Engineer: The target is a bacterial HD domain-containing protein: MKQVKFTAMENGDQQDYDLLCESFEEYTSNLPKRILDGLIELKTAYEGYQISRYEHSLQTATRAYRNQENEETIVAALVHDIGGTLAPYNHGVLAAAILQPYVSEKICWIVEHHDLFMKYYCGHYLGLDRYAREKYREHPYYQATVDCCHNYDQNSFDPNYDTLPLEFFEPMVRKILARPRHHSPYLEE

The starting minibinder is: GSANVNSPANIERAKPARAEARRLGQQLVKLAKDFKADPRYASPDNDPAADGIRAFAEKVLPMVEATNDEPRLIRTGEQFKILMQLIRDRM

Structure prediction before any mutation:
Amino acid sequence: MKQVKFTAMENGDQQDYDLLCESFEEYTSNLPKRILDGLIELKTAYEGYQISRYEHSLQTATRAYRNQENEETIVAALVHDIGGTLAPYNHGVLAAAILQPYVSEKICWIVEHHDLFMKYYCGHYLGLDRYAREKYREHPYYQATVDCCHNYDQNSFDPNYDTLPLEFFEPMVRKILARPRHHSPYLEE
Amino acid sequence: GSANVNSPANIERAKPARAEARRLGQQLVKLAKDFKADPRYASPDNDPAADGIRAFAEKVLPMVEATNDEPRLIRTGEQFKILMQLIRDRM
Repeated sequence: MKQVKFTAMENGDQQDYDLLCESFEEYTSNLPKRILDGLIELKTAYEGYQISRYEHSLQTATRAYRNQENEETIVAALVHDIGGTLAPYNHGVLAAAILQPYVSEKICWIVEHHDLFMKYYCGHYLGLDRYAREKYREHPYYQATVDCCHNYDQNSFDPNYDTLPLEFFEPMVRKILARPRHHSPYLEE
Repeated sequence: GSANVNSPANIERAKPARAEARRLGQQLVKLAKDFKADPRYASPDNDPAADGIRAFAEKVLPMVEATNDEPRLIRTGEQFKILMQLIRDRM
């Protein structure tokens, strides 16, 4: 039996919700594949750059890997722009929401705010505030976010970089997304 | 990067690492091609993986021939070994 008996949640019984828990676990076990497929969808998103968002995501992850970052940081670098297709005006928040159950609060914060911090490199040419990141000057993750944007993100538009293929990162993605850490920067009250 | 990667000393020091990276990259290209050609492993998951790994090796092998950066050559050889193991794990 693959579905509950109820048509309204208030009419469900324990057997119905046990079935839903099993179905949810099966569905979520395939999350790494859905994330990898989502990254592949970025192959057509050039948007004026010399490389696609797919290649940019791989280059960002490759630079983090070569700088000996931990696996959570490398996976976050790989995924940081995945929201570009569905949330073009807020893609850092989407990527952070995806990662939030699986990575540390610090890494999640970096991903969530990377768009704001990246304005340092381009905001003055776009009629935006290149110093918008300074409202976070005293935040404990400010410098880590500056460093990640500078060392891995803003410099990852080079078609000649020896960027590692997605298959190199696939085991890390599967490992990090295998189980939630139960870490949440969005804890209620 | 070192400002002197093209010094005579660094050119000579890079030669063993270049030879090893070349050997491993050529092995990786062959392994990826053989894996894709073998009907026992043909699948919607394996075929794109073989293509992606082969394409990486083919893109990077010209850099292996062009650079005198020994740490980069050693790193590249290690990455080729990891990718070969990833193919073997799918067999």

Analyst: All structures and binding effects here come from computation rather than measurement.

Engineer: What does R72E do in the binder's third helix?

Analyst: Predicted affinity decreases sharply. Binder Arg72 forms a salt bridge with target Asp162, whereas the glutamate variant cannot be placed reliably on the target. Putting a negative charge opposite that aspartate probably turns attraction into repulsion.

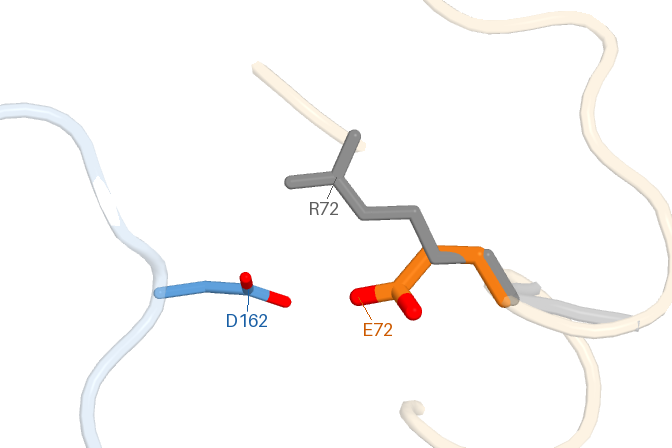
R72E is overlaid on the earlier design's pose, with the old side chain gray, the new one orange and target Asp162 blue. Each close-up shows one of several predicted models, with close polar atoms joined by dashes; the description keeps to bonds found in a majority of the models.

Engineer: And F56M, in the second helix?

Analyst: This variant is expected to be a much weaker binder. Binder Phe56 rests against Thr163, Leu164 and Pro165 in a target loop. Methionine yields no dependable binding arrangement, perhaps because a flexible chain cannot replace the ring's broad, flat surface.

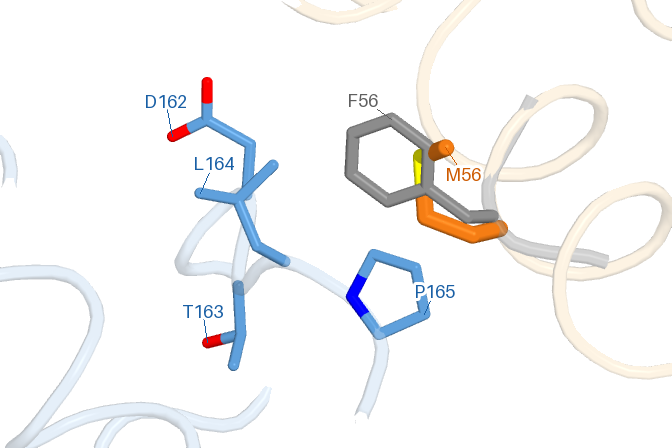
F56M is overlaid on the earlier design's pose beside target Asp162, Thr163, Leu164 and Pro165.

Engineer: What about I53V, a turn earlier?

Analyst: Predicted affinity is essentially unchanged, so the starting design remains the running best. Both isoleucine and valine pack against target Glu167, suggesting that the extra carbon of binder Ile53 adds little.

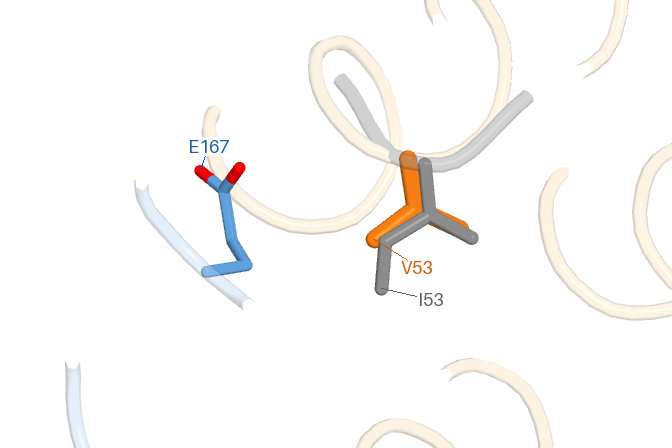
I53V is shown with target Glu167.

Engineer: How does R72N fare?

Analyst: It is predicted to bind far more weakly. Neutral asparagine cannot reproduce the salt bridge from binder Arg72 to target Asp162, and the variant's placement is uncertain. Merely avoiding a negative charge here seems insufficient.

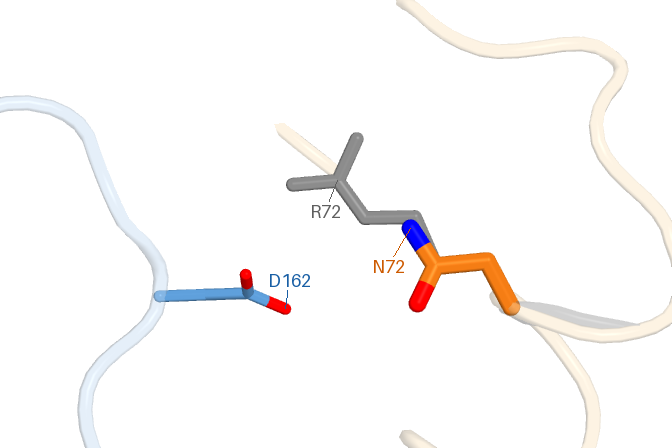
R72N is overlaid on the earlier design's pose beside target Asp162.

Engineer: What happens with G52N in the second helix?

Analyst: The modelled interface improves greatly, making this the running best. Binder Gly52 only grazes target Pro165 and Glu167, while asparagine packs against Glu167 and hydrogen-bonds to it. Binder Lys59 also gains contact with target Asn160 and a hydrogen bond to the backbone of target Tyr161. The gain plausibly comes from placing a polar side chain where glycine offers none.

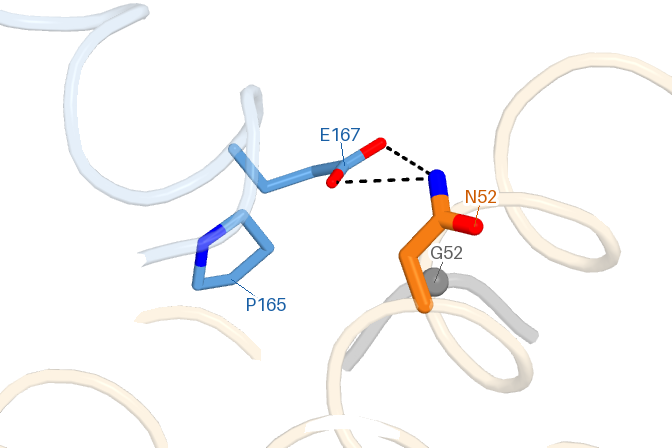
G52N is shown with target Pro165 and Glu167.

Engineer: With Asn52 carried forward, what does V60L do farther along that helix?

Analyst: Predicted binding stays about the same, and the edit is not kept. Either side chain lies against target Asp162. Binder Asp45 gains a salt bridge to target Lys33, while binder Lys59 loses its contact with target Asn160, with no evident net benefit.

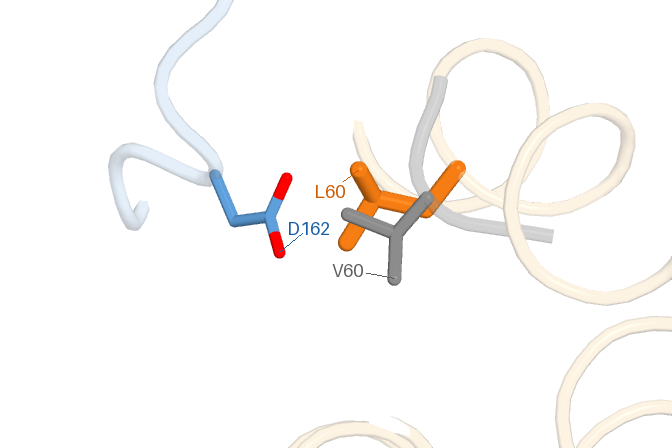
V60L is shown with target Asp162.

Engineer: And I82Y, in the third helix?

Analyst: Predicted affinity decreases. Binder Ile82 packs against target Phe168, and so does tyrosine, so the contacts do not explain the loss. The larger, more polar ring may fit less comfortably.

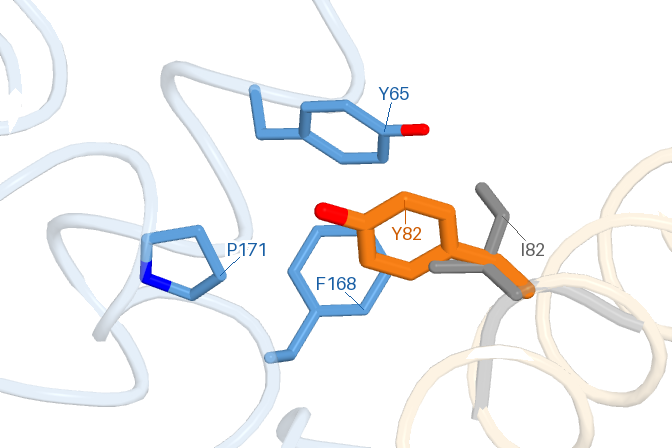
I82Y is shown with target Tyr65, Phe168 and Pro171.

Engineer: What comes of L86I, a turn farther on?

Analyst: The variant is predicted to bind more tightly and becomes the running best. Binder Leu86 only brushes target Glu167, Phe168 and Pro171, whereas isoleucine settles against Phe168. Branching nearer the backbone may bring its nonpolar surface closer to that ring. The gain comes despite binder Lys59 losing its contacts with target Asn160 and Tyr161.

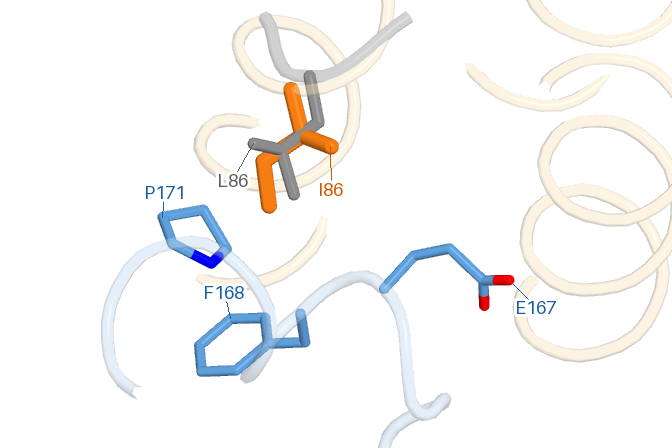
L86I is shown with target Glu167, Phe168 and Pro171.

Engineer: On the binder carrying Asn52 and Ile86, what does I53Q do?

Analyst: The modelled interface deteriorates severely. Binder Ile53 sits against target Glu167, but glutamine leaves no trustworthy pose. Since valine is tolerated, this position appears to favor a branched, nonpolar side chain, even beside a charged residue.

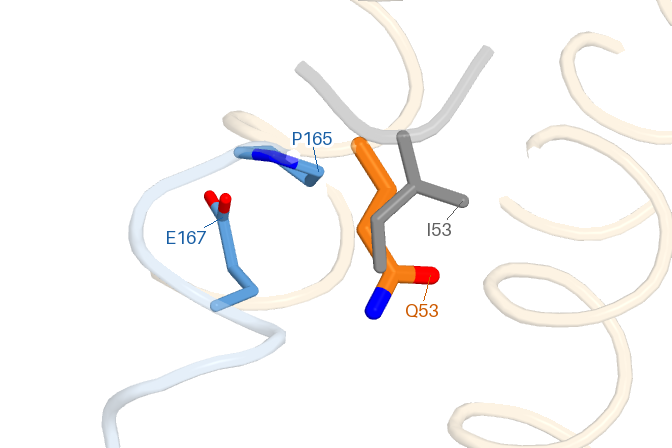
I53Q is shown with target Pro165 and Glu167.

Engineer: How about F56Q?

Analyst: Much weaker binding is predicted. The binder gives up the ring covering target Thr163, Leu164 and Pro165, and no convincing complex emerges. Like methionine, glutamine is flexible and lacks an aromatic face, and its polar end may be costly to bury.

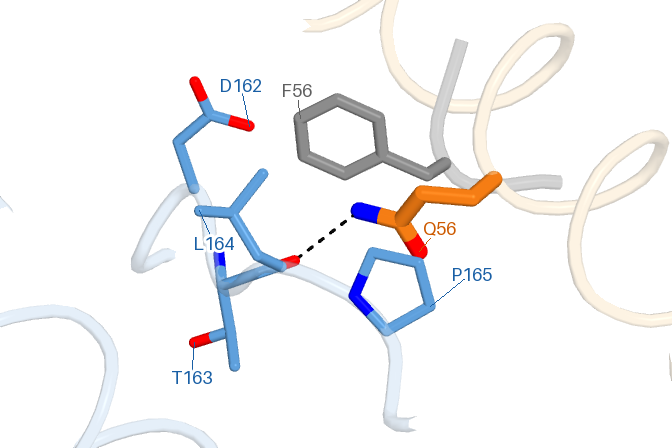
F56Q is shown with target Asp162, Thr163, Leu164 and Pro165.

Engineer: What is the effect of R72K?

Analyst: Predicted affinity holds roughly steady, and the running best keeps arginine. Lysine makes only glancing contact with target Asp162 in place of the salt bridge. Binder Arg75, which also bridges to that aspartate in the running best, loses its bridge too. Set beside the glutamate and asparagine variants, this suggests that positive charge at position 72 matters more than an exact pairing.

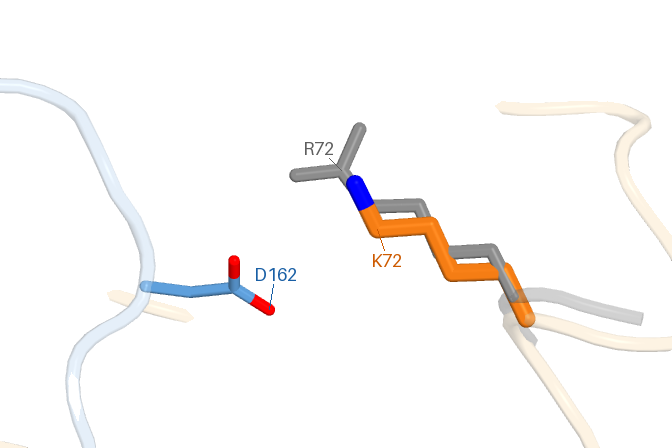
R72K is shown with target Asp162.

Engineer: And F56I?

Analyst: This is expected to be a far weaker binder. With isoleucine replacing the ring against target Thr163, Leu164 and Pro165, the binder has no well-defined placement. Together with methionine, this implies that hydrophobicity alone is not enough and that phenylalanine's size and shape matter.

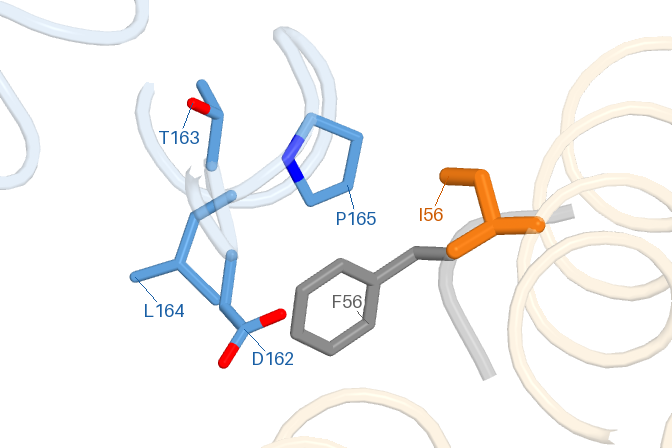
F56I is shown with target Asp162, Thr163, Leu164 and Pro165.

Engineer: Where does V60H leave the design?

Analyst: Predicted affinity decreases steeply. Binder Val60 hardly reaches target Asp162 in the running best, while histidine packs against it and forms a hydrogen bond. However, binder Phe56 loses contact with target Thr163, binder Lys59 loses its hydrogen bond to the backbone of target Pro159, and binder Arg75 loses its bridge to Asp162. Leucine is tolerated in the earlier variant, so histidine's rigid, polar ring may be what unsettles these neighbors.

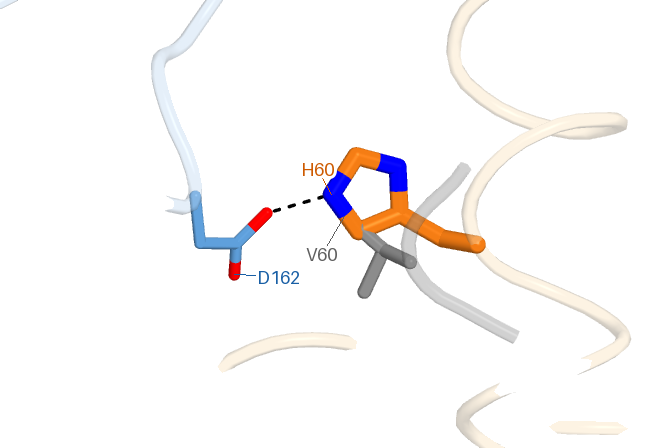
V60H is shown with target Asp162.

Engineer: What about R90N, near the end of the third helix?

Analyst: It is predicted to bind more weakly. Binder Arg90 forms a salt bridge with target Glu170, while asparagine makes no lasting contact, probably because it is short and uncharged. The bridge between binder Arg75 and target Asp162 also disappears.

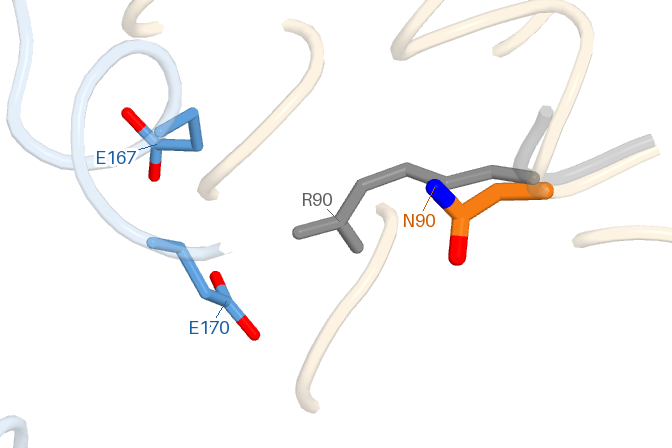
R90N is shown with target Glu167 and Glu170.

Engineer: How does Q79E, in the same helix, compare?

Analyst: Predicted affinity increases greatly, and this variant becomes the running best. Binder Gln79 hydrogen-bonds to target Arg66. Glutamate makes that a salt bridge while preserving the packing against target Leu164, and binder Lys59 regains its hydrogen bond to the backbone of target Tyr161. The likely advantage is a complementary charge with almost no change in shape.

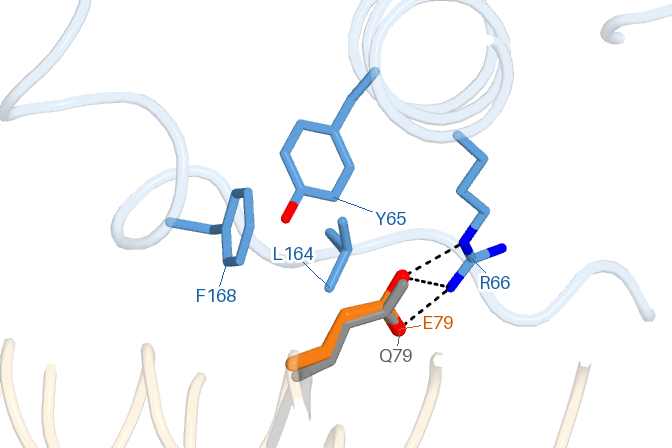
Q79E is shown with target Tyr65, Arg66, Leu164 and Phe168.

Engineer: With Glu79 also in the binder, what does R75K do?

Analyst: The modelled interface deteriorates, so arginine stays. Binder Arg75, in the third helix, lies against target Arg66 despite their like charges and bridges to target Asp162. Lysine packs against target Tyr65 and Arg66 but lacks that bridge. Binder Val60 gains contact with Asp162, while binder Arg72 now sits close to the positive Arg66. The missing bridge and new repulsion may account for the loss.

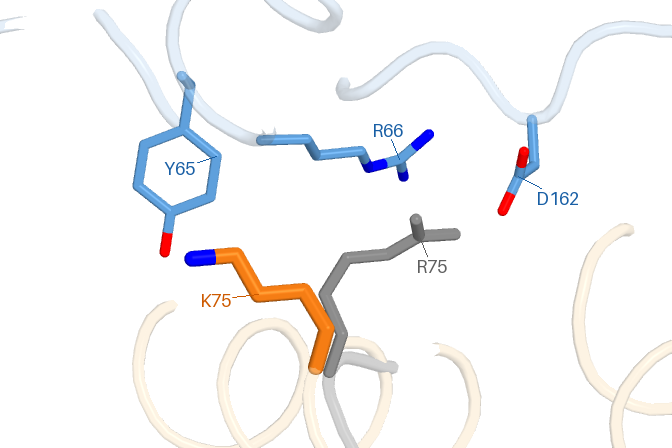
R75K is shown with target Tyr65, Arg66 and Asp162.

Engineer: Which design is best overall?

Analyst: The one combining G52N, L86I and Q79E, which has a confidently modelled interface and is predicted to bind far more tightly than the start: GSANVNSPANIERAKPARAEARRLGQQLVKLAKDFKADPRYASPDNDPAADNIRAFAEKVLPMVEATNDEPRLIRTGEEFKILMQIIRDRM

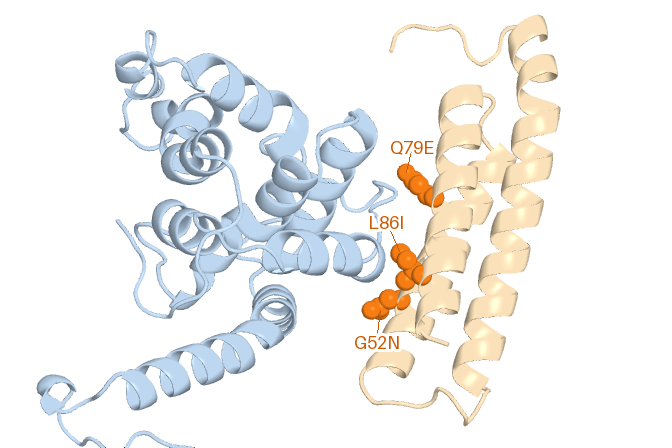
The final complex is shown with the target pale blue, the binder pale orange and the side chains that differ from the start as orange spheres.

Engineer: What does this target want from a binder?

Analyst: The predictions favor a closely fitted nonpolar center. Binder Phe56 covers the target loop from Thr163 to Pro165, and isoleucine or valine suits binder position 53. Binder Ile82, Leu83 and Ile86 gather around target Phe168, though no variant tests Leu83.

Around that center, they favor matched polar groups: binder Asn52 for target Glu167, binder Glu79 for target Arg66, and binder Arg90 for target Glu170. Near target Asp162, the binder does best with arginine or lysine at 72, arginine at 75, and valine or leucine at 60, while its Lys59 hydrogen-bonds to the target loop's backbone.

They disfavor methionine, glutamine or isoleucine at binder position 56, glutamine at 53, tyrosine at 82, lysine at 75, and losing the positive charge at 72 or 90. Histidine at 60 is also one to avoid, as its new hydrogen bond appears to be worth less than the neighboring contacts that are lost.